# Design review: a minibinder against a SocA family protein

The starting design was a 70-residue minibinder that rested two helices against its target, a SocA family protein. All structures and binding effects described here were computed, not measured.

Target sequence: MNARHVADYILSKIDVEAGDSITNLKLQKLLYYVQGWHLAVNGGGLFEDDVQAWPYGPVVPEIYHAFKMFGSGAILPTSDLKAAEGQLPETTRRLIDQVWERYGAMTGLELMRKTHKEAPWLNTPEGRSITPETMRDFFVQERQRLIASSGLGEPDDDTVRHIEEMLSAHA

Starting binder: MTEEERQAKVARARRFLPWIDRVLAELRQLEAEAVRAGAPEARLEAIRKDITTAELTRADQYEEYILPEQ

In silico complex, binder last:
């Protein structure tokens, strides 16, 4: 599917009255994580749009340019985003919601710093595509790491349930 | 890692540093404005957390790619 549909759904989750906001930087990182986890769970990408290694982390260039008018500031929701929920299958929305639960509290800068330490960005030359194979290999390994640590790291029950749901969505 | 791959990562880091320095300058200005305005402590803490994150990110790139080349 088109990454714009995924981006619009992510933006529809912003609760402006609660003080939530999301920058273009954060949106790009969330798109990267959605695609990566979809690859690990389903073997194929959720969207066909390219993910590239930019100096400030993974970016979907077409979506970056679509929201460029906001600069480094918060993306302002529009009424068009309210229809975004109806344009995605329930299984797709569930995956995105799980990514939001895991990463949505992190700032764009925190997510950028995290991606700078991950193989997909590290091993891709600047400006080049981070291939689906490279992303899948990393996120499959990350999935296995999370499964292995769930009994050893003693995370809270909510964290363990969330991780297991993401990992088992289409096993 | 090949020397070509290493030099490409050095070049990327050298382009990143001016960008993150601009982000840091904007965040430090935002903090100063928030202090003058008497902003809630929660807002000040959030701004300071982003400053720390940007500083750590800059240090990671500098120490890994720039410092060894000097």
């Amino acid at each position: 599917m088109n990454a714009r549909h995924v981006a619009d759904y992510i933006l529809s989750k912003i609760d402006v009255e609660a003080g939530d906001s999301i920058t273009n930087l954060k949106l790009q990182k969330l798109l990267y994580y959605v695609q990566g986890w979809h690859l690990a769970v389903n073997g194929g990408g959720l969207f066909e749009d390219d993910v590239q290694a930019w100096p400030y982390g993974p970016v979907v260039p077409e979506i970056y340019h679509a929201f460029k008018m906001f600069g480094s500031g918060a993306i302002l929701p529009t009424s068009d985003l309210k229809a975004a929920e109806g344009q995605l299958p329930e299984t797709t929305r569930r995956l995105i919601d799980q990514v939001w639960e895991r990463y949505g509290a992190m700032t764009g800068l925190e997510l950028m710093r995290k991606t700078h330490k991950e193989a997909p960005w590290l091993n891709t030359p600047e400006g080049r595509s981070i291939t689906p194979e490279t992303m899948r290999d990393f996120f499959v390994q990350e999935r296995q790491r999370l499964i292995a640590s769930s009994g050893l790291g003693e995370p809270d029950d909510d964290t363990v349930r969330h991780i297991e749901e993401m990992l088992s969505a289409h096993a | 890692m090949t020397e070509e791959e290493r030099q490409a990562k050095v070049a990327r880091a050298r382009r990143f540093l001016p960008w993150i320095d601009r982000v840091l300058a904007e965040l430090r200005q935002l903090e100063a404005e928030a202090v003058r305005a008497g902003a809630p402590e929660a807002r000040l803490e959030a701004i300071r957390k982003d400053i720390t994150t940007a500083e750590l990110t800059r240090a990671d790139q500098y120490e890994e790619y720039i410092l060894p080349e000097q």

On binder helix 1, Phe16 and Trp19 lay against target Tyr56 and Met112, while Arg12 and Arg15 reached the target stretch from Trp121 to Glu126. Binder helix 2 ran along the target helix bearing Leu109, Glu110 and Arg113, mixing packing with salt bridges. Each candidate was made from the template, meaning the best design so far.

## 1. E26R

Glu26, on binder helix 1, only grazed target Ser72. Relative to the template, E26R greatly weakened the predicted association with the target. The candidate could not be placed with confidence, and so light a contact does not explain the loss. The starting design remained the template.

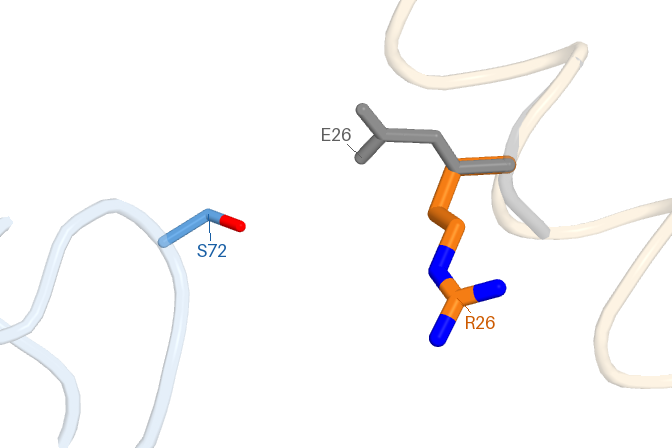
E26R laid onto the earlier pose near target Ser72, with the old side chain gray, the new one orange and the target blue. Each close-up shows one of several predicted models, with close polar atoms joined by dashes; only those that persist from model to model count as bonds in the text.

## 2. V23I, K49R and L56A

Binder Val23, on helix 1, touched target Leu109. On helix 2, Lys49 formed a salt bridge with target Glu110, and Leu56 leaned on target Arg113. What these swaps did was boost predicted binding by a wide margin, and all three entered the template.

Ile23 and Arg49 kept their predecessors' partners, while Ala56 scarcely reached Arg113. Arginine's broader charged group may suit Glu110, or alanine may leave Arg113 more room, but no single swap could be credited.

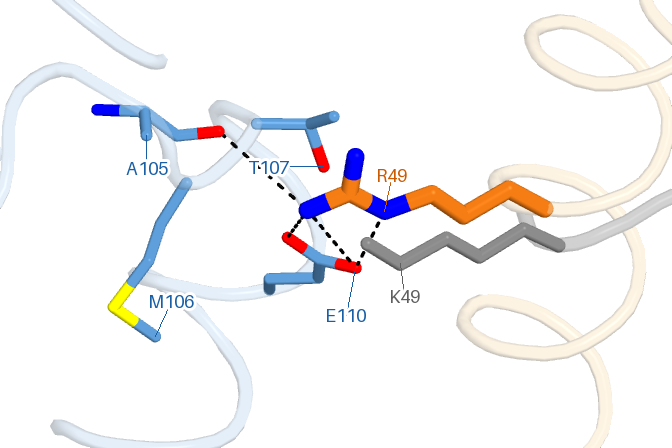
K49R beside target Ala105, Met106, Thr107 and Glu110.

## 3. R15H, D50S and A56K

Binder Arg15 paired with target Glu126, Asp50 hydrogen-bonded to target Thr107 and touched Leu109, and Ala56 brushed target Arg113. With these swaps, the binder was predicted to bind far more loosely, and the template stood. No reliable pose emerged. Losing the Arg15 salt bridge or the Asp50 hydrogen bond could have been responsible.

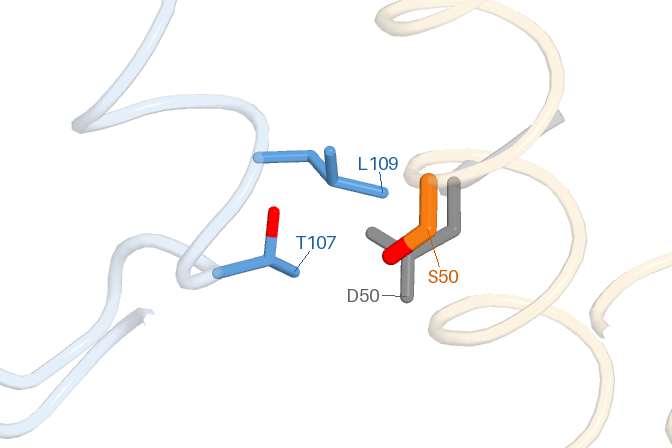
D50S beside target Thr107 and Leu109.

## 4. E26R

In the current template, binder Glu26 hydrogen-bonded to target Ser72. The prediction was that E26R strengthened binding, and the swap was carried forward.

Arg26 made no lasting target contact, so the contacts do not explain the gain. The same swap had hurt the starting design, showing that its effect depended on the rest of the binder.

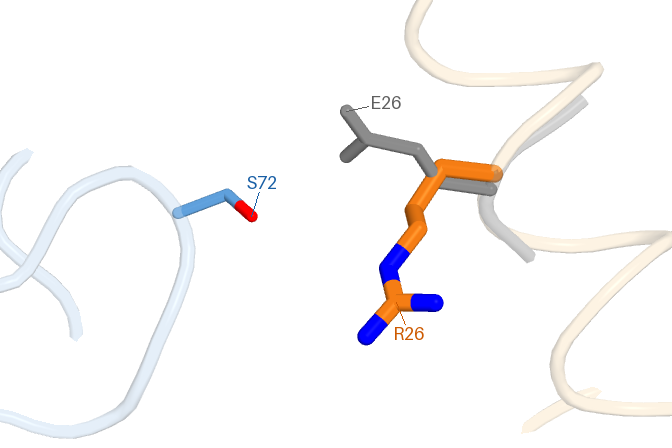
E26R near target Ser72.

## 5. K9V, L27I and D60T

On binder helix 1, Lys9 skimmed target Leu122 and Asn123, and Leu27 skimmed target Leu109. On helix 2, Asp60 formed a salt bridge with target Arg113. The computed effect of these swaps was strongly unfavorable for binding, and none was kept. The pose was uncertain. Removing the charge of Asp60 is a plausible cause, though it was not tested alone.

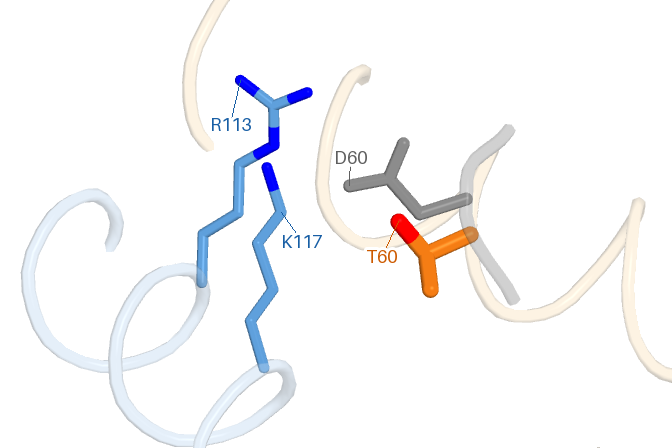
D60T laid onto the earlier pose, with target Arg113 and Lys117.

## 6. T53Q

Thr53, on binder helix 2, sat against target Leu109 and Glu110. The T53Q swap sharply decreased the binder's predicted affinity and was dropped. No dependable placement was found. The longer glutamine may not fit where compact, branched threonine met the target helix.

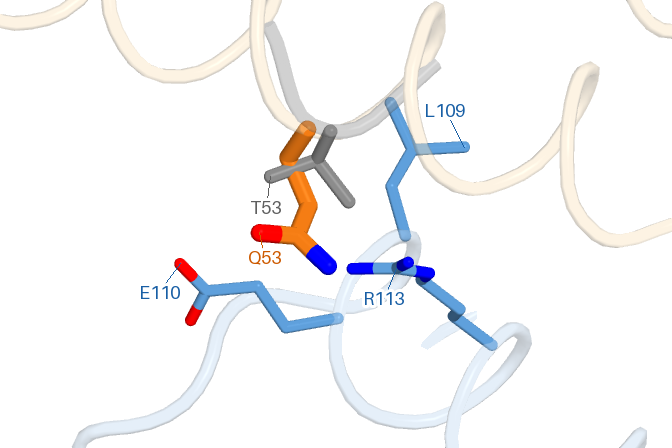
T53Q laid onto the earlier pose, with target Leu109, Glu110 and Arg113.

## 7. R12L

Binder Arg12 hydrogen-bonded to the target backbone at Trp121, Leu122 and Thr124, and lay against Trp121 and Glu126. Relative to the template, R12L greatly weakened the modelled association, so arginine stayed.

Leu12 touched target Pro55, Trp121 and Glu126, but its side chain cannot donate hydrogen bonds. Binder Lys9 picked up bonds to the target backbone at Trp121 and Thr124, apparently without making up the loss.

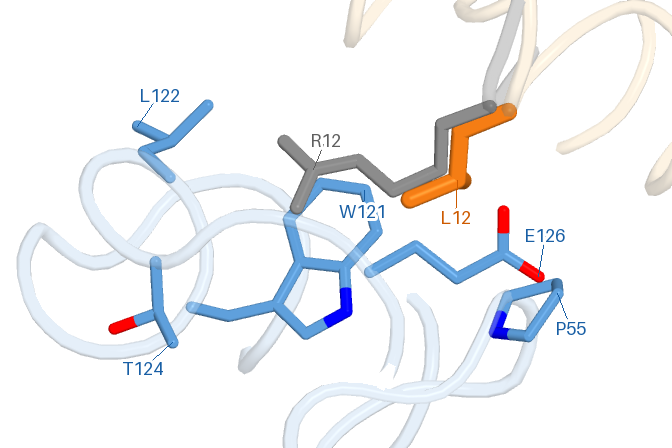
R12L among target Pro55, Trp121, Leu122, Thr124 and Glu126.

## 8. T57R

Thr57, on binder helix 2, rested on target Met112 and Arg113. What T57R did was reduce predicted binding severely, and it was set aside. The candidate had no trustworthy pose. A long, positive side chain next to target Arg113 probably brought repulsion, and perhaps crowding.

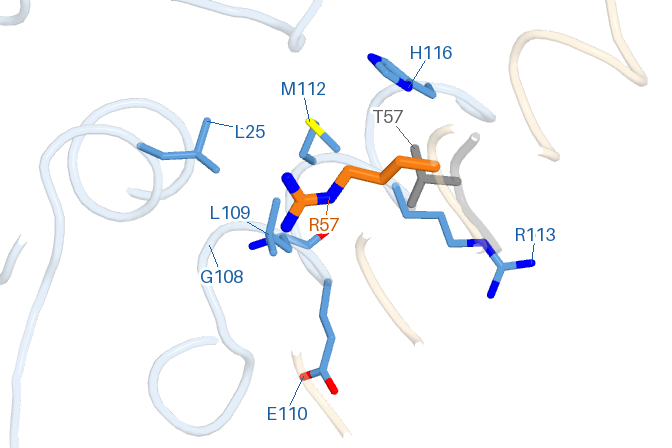
T57R laid onto the earlier pose, with target residues including Met112, Arg113 and His116.

## 9. R15N, W19V and D60N

Binder Arg15 and Asp60 formed salt bridges with target Glu126 and Arg113 respectively, and Trp19 covered target Tyr56 and Met112. This candidate was predicted to bind much more loosely and was discarded. Its position on the target was unresolved. The swaps removed both charges and a broad aromatic surface at once, and any of these could have mattered.

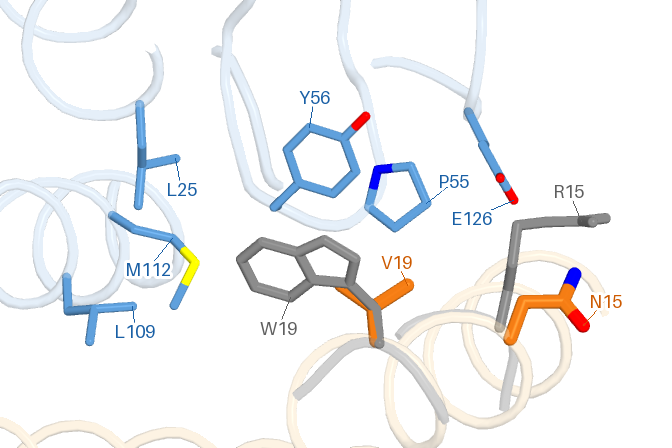
W19V and R15N laid onto the earlier pose, with target residues including Tyr56, Met112 and Glu126.

## 10. R12V

Binder Arg12 reached from helix 1 to the target backbone at Trp121, Leu122 and Thr124. The prediction was that R12V weakened binding greatly, leaving the template unchanged.

Val12 touched only target Pro55 and Glu126, and binder Phe16 lost contact with that proline, although binder Lys9 gained a bond to the target Trp121 backbone. Valine probably lacked both the reach and the hydrogen-bond donors for this site.

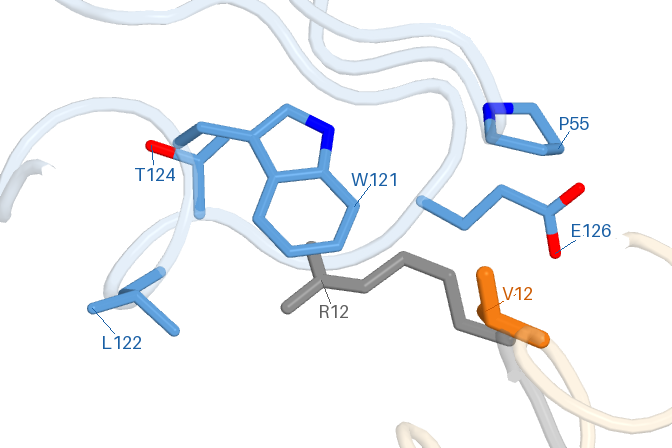
R12V among target Pro55, Trp121, Leu122, Thr124 and Glu126.

## 11. R49M, A56L and D60E

Binder Arg49 paired with target Glu110 and hydrogen-bonded to the backbone of target Ala105. Binder Ala56 touched target Arg113, with which Asp60 formed a salt bridge. The computed effect was strongly unfavorable for binding, and the swaps were rejected. No clear pose was obtained. Methionine cannot make arginine's polar contacts, but the extra bulk at binder positions 56 and 60 may also have contributed.

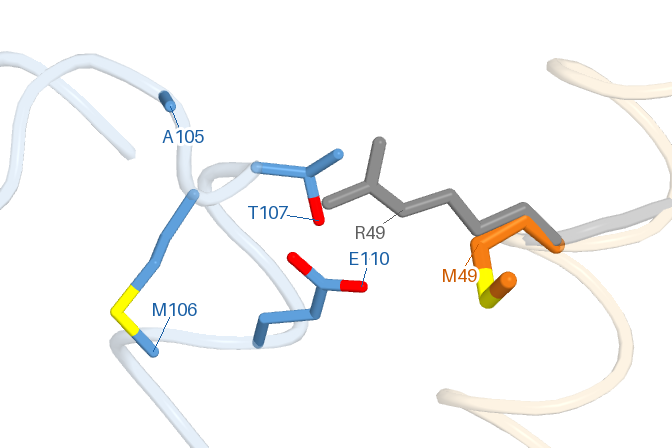
R49M laid onto the earlier pose, with target Ala105, Met106, Thr107 and Glu110.

## 12. D50A

Asp50, on binder helix 2, hydrogen-bonded to Thr107 in a target loop and touched target Leu109. The D50A swap greatly decreased predicted affinity and was not kept. The binder could not be reliably positioned. Alanine has no side-chain oxygen, so the missing hydrogen bond was a likely cause.

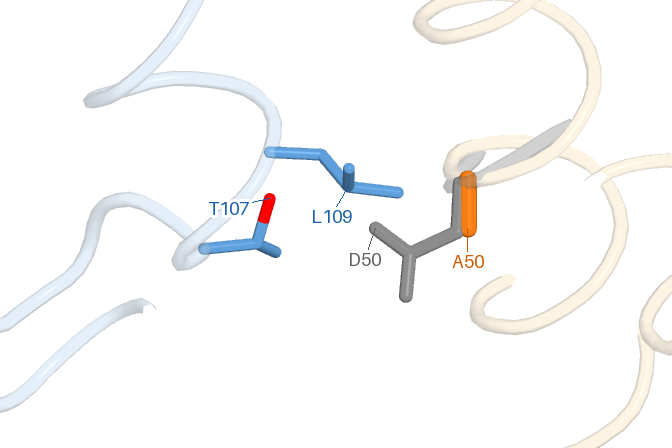
D50A laid onto the earlier pose, with target Thr107 and Leu109.

## 13. D50S

Here a small hydroxyl side chain replaced binder Asp50, the partner of target Thr107 and Leu109. Relative to the template, D50S greatly weakened the predicted association, so aspartate stayed.

The pose was again uncertain. Serine can hydrogen-bond, which suggests that the site needed aspartate's reach or charge. This swap alone might therefore have accounted for the loss in candidate 3.

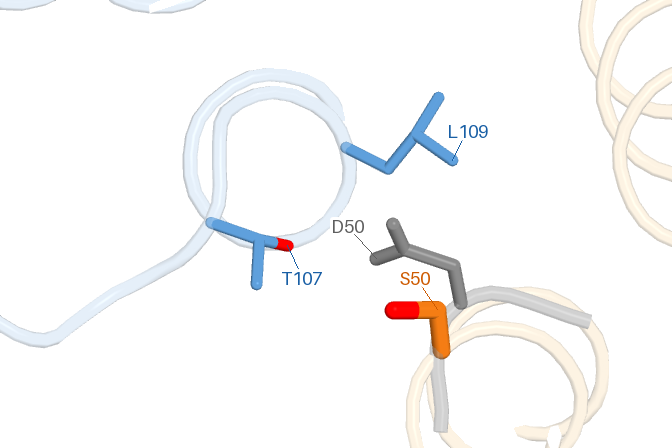
D50S laid onto the earlier pose, with target Thr107 and Leu109.

## 14. R12W

Tryptophan replaced binder Arg12, which bonded to the target backbone at Trp121, Leu122 and Thr124. What R12W did was reduce predicted binding, though less than leucine or valine had, and the template stood.

Trp12 hydrogen-bonded to the backbone of target Pro55 and lay against Pro55, His116 and Trp121. Meanwhile, binder Phe16 lost target Pro55, and binder Thr57 lost target Met112. The ring's new contacts may have partly offset the loss of arginine's bonds.

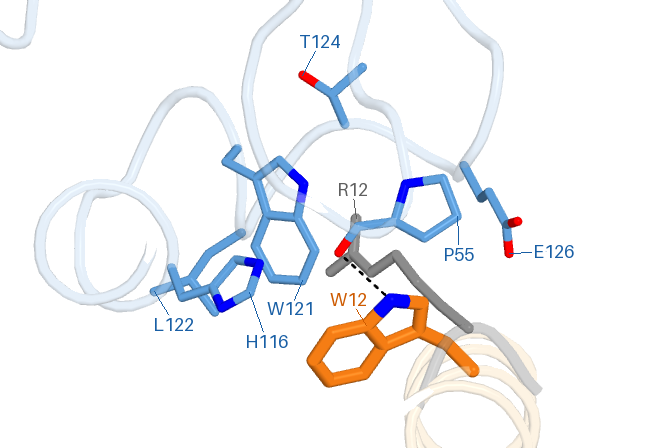
R12W among target residues including Pro55, His116 and Trp121.

## 15. T57E

Binder Thr57 lay against target Met112 and Arg113. With T57E, the binder was predicted to bind more tightly, and this candidate became the template.

Glu57 kept that packing and added a salt bridge to target Arg113 and a hydrogen bond to target His116. Binder Ala56 now met Arg113 through a backbone hydrogen bond in place of packing, and binder Arg12 gained contact with target Pro55. Set beside T57R, the result suggests that this patch favored negative charge.

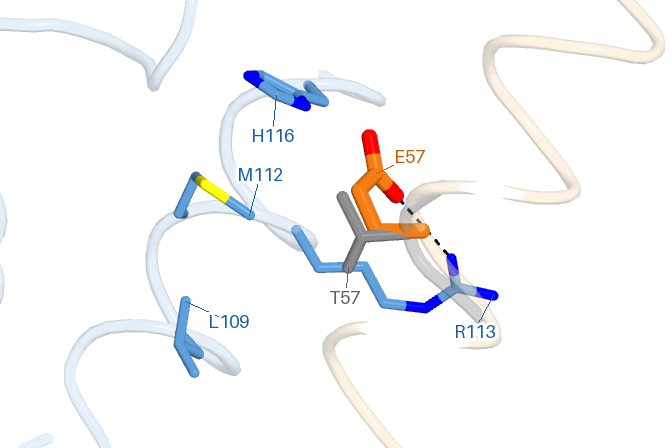
T57E beside target Leu109, Met112, Arg113 and His116.

## 16. R12Y

Binder Arg12 now touched target Pro55, Trp121 and Glu126, and bonded to the backbone of Trp121 and Thr124. The prediction was that R12Y weakened binding greatly, and it was dropped.

Tyr12 kept the packing partners but bonded instead to the backbone of target Ala53 and Glu126. Binder Phe16 lost target Pro55 and Tyr56. Hydrogen bonds elsewhere apparently could not replace arginine's, and the ring may have displaced its neighbor.

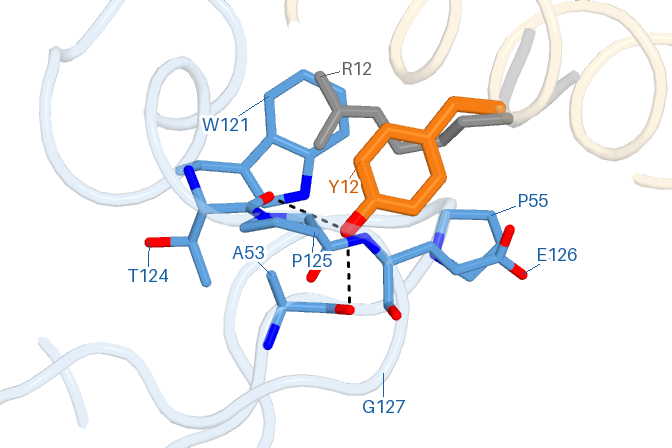
R12Y among target residues including Ala53, Pro55, Trp121 and Glu126.

## 17. A56K

Binder Ala56 hydrogen-bonded through its backbone to target Arg113. The computed effect of A56K was roughly neutral for binding, and alanine was retained.

Lys56 put a positive charge near that arginine at no evident cost. Its flexibility, or the nearby binder acids Glu57 and Asp60, may have softened the repulsion.

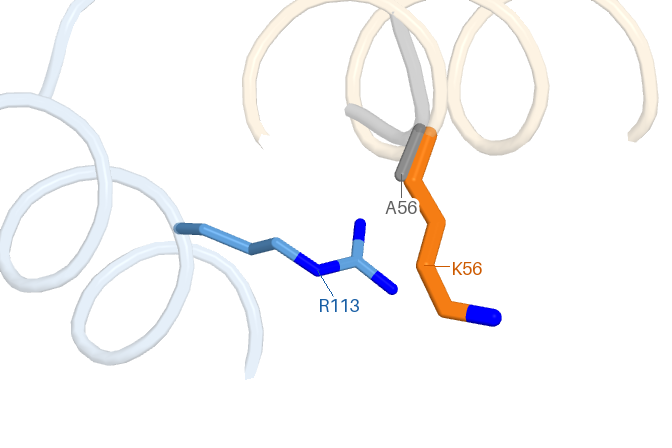
A56K beside target Arg113.

## 18. I23V, A42S and T52S

Binder Ile23 touched target Leu109, while Ala42 and Thr52 on helix 2 had no persistent target contact. These swaps did not appreciably alter predicted affinity, and the template stayed.

Val23 still reached Leu109, and neither serine engaged the target. Either branched side chain seemed adequate at position 23, hinting that V23I was not the main source of the gain in candidate 2.

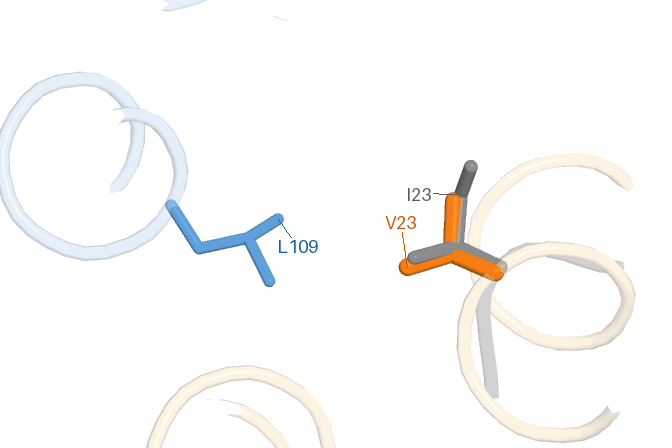
I23V beside target Leu109.

## The resulting design

The best design was candidate 15, carrying V23I, E26R, K49R, L56A and T57E. It was predicted to bind far better than the start, and its interface was modelled with confidence.

Final binder: MTEEERQAKVARARRFLPWIDRILARLRQLEAEAVRAGAPEARLEAIRRDITTAEAERADQYEEYILPEQ

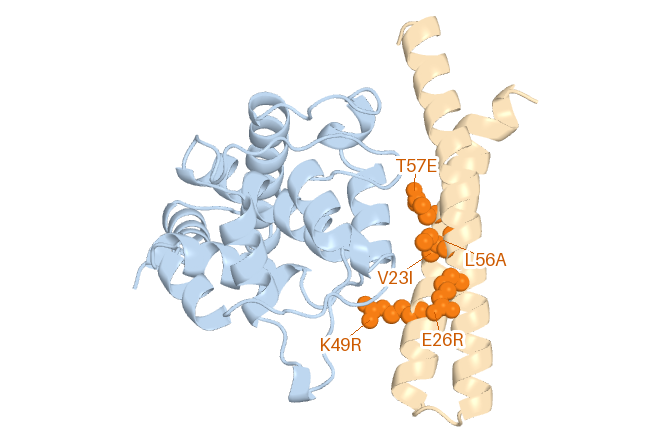
The whole final complex, with the target pale blue, the binder pale orange and side chains that differ from the start as orange spheres.

## What this target wants from a binder

On binder helix 1, the predictions favored arginine at position 12, bonding to the target backbone at Trp121 and Thr124. Every aliphatic or aromatic replacement tried there did worse. Binder Phe16 and Trp19 supplied aromatic packing against target Tyr56 and Met112, and Arg15 paired with target Glu126, though none was tested alone. Isoleucine or valine at position 23 served to cover target Leu109.

On binder helix 2, the predictions favored complementary charges: Arg49 facing target Glu110, and Glu57 and Asp60 around target Arg113, with Glu57 also reaching target His116. Of these, only Glu57 was isolated by a single swap. They also favored aspartate at position 50 for target Thr107, and compact threonine at 53. Position 56 accepted alanine or lysine once Glu57 was present, while Arg26 helped only after the swaps of candidate 2.

The changes to avoid, by these predictions, were replacing binder Arg12, shrinking Asp50 to a neutral residue, lengthening Thr53 to glutamine and putting arginine at 57. Every combination that removed a salt-bridging charge also fared much worse.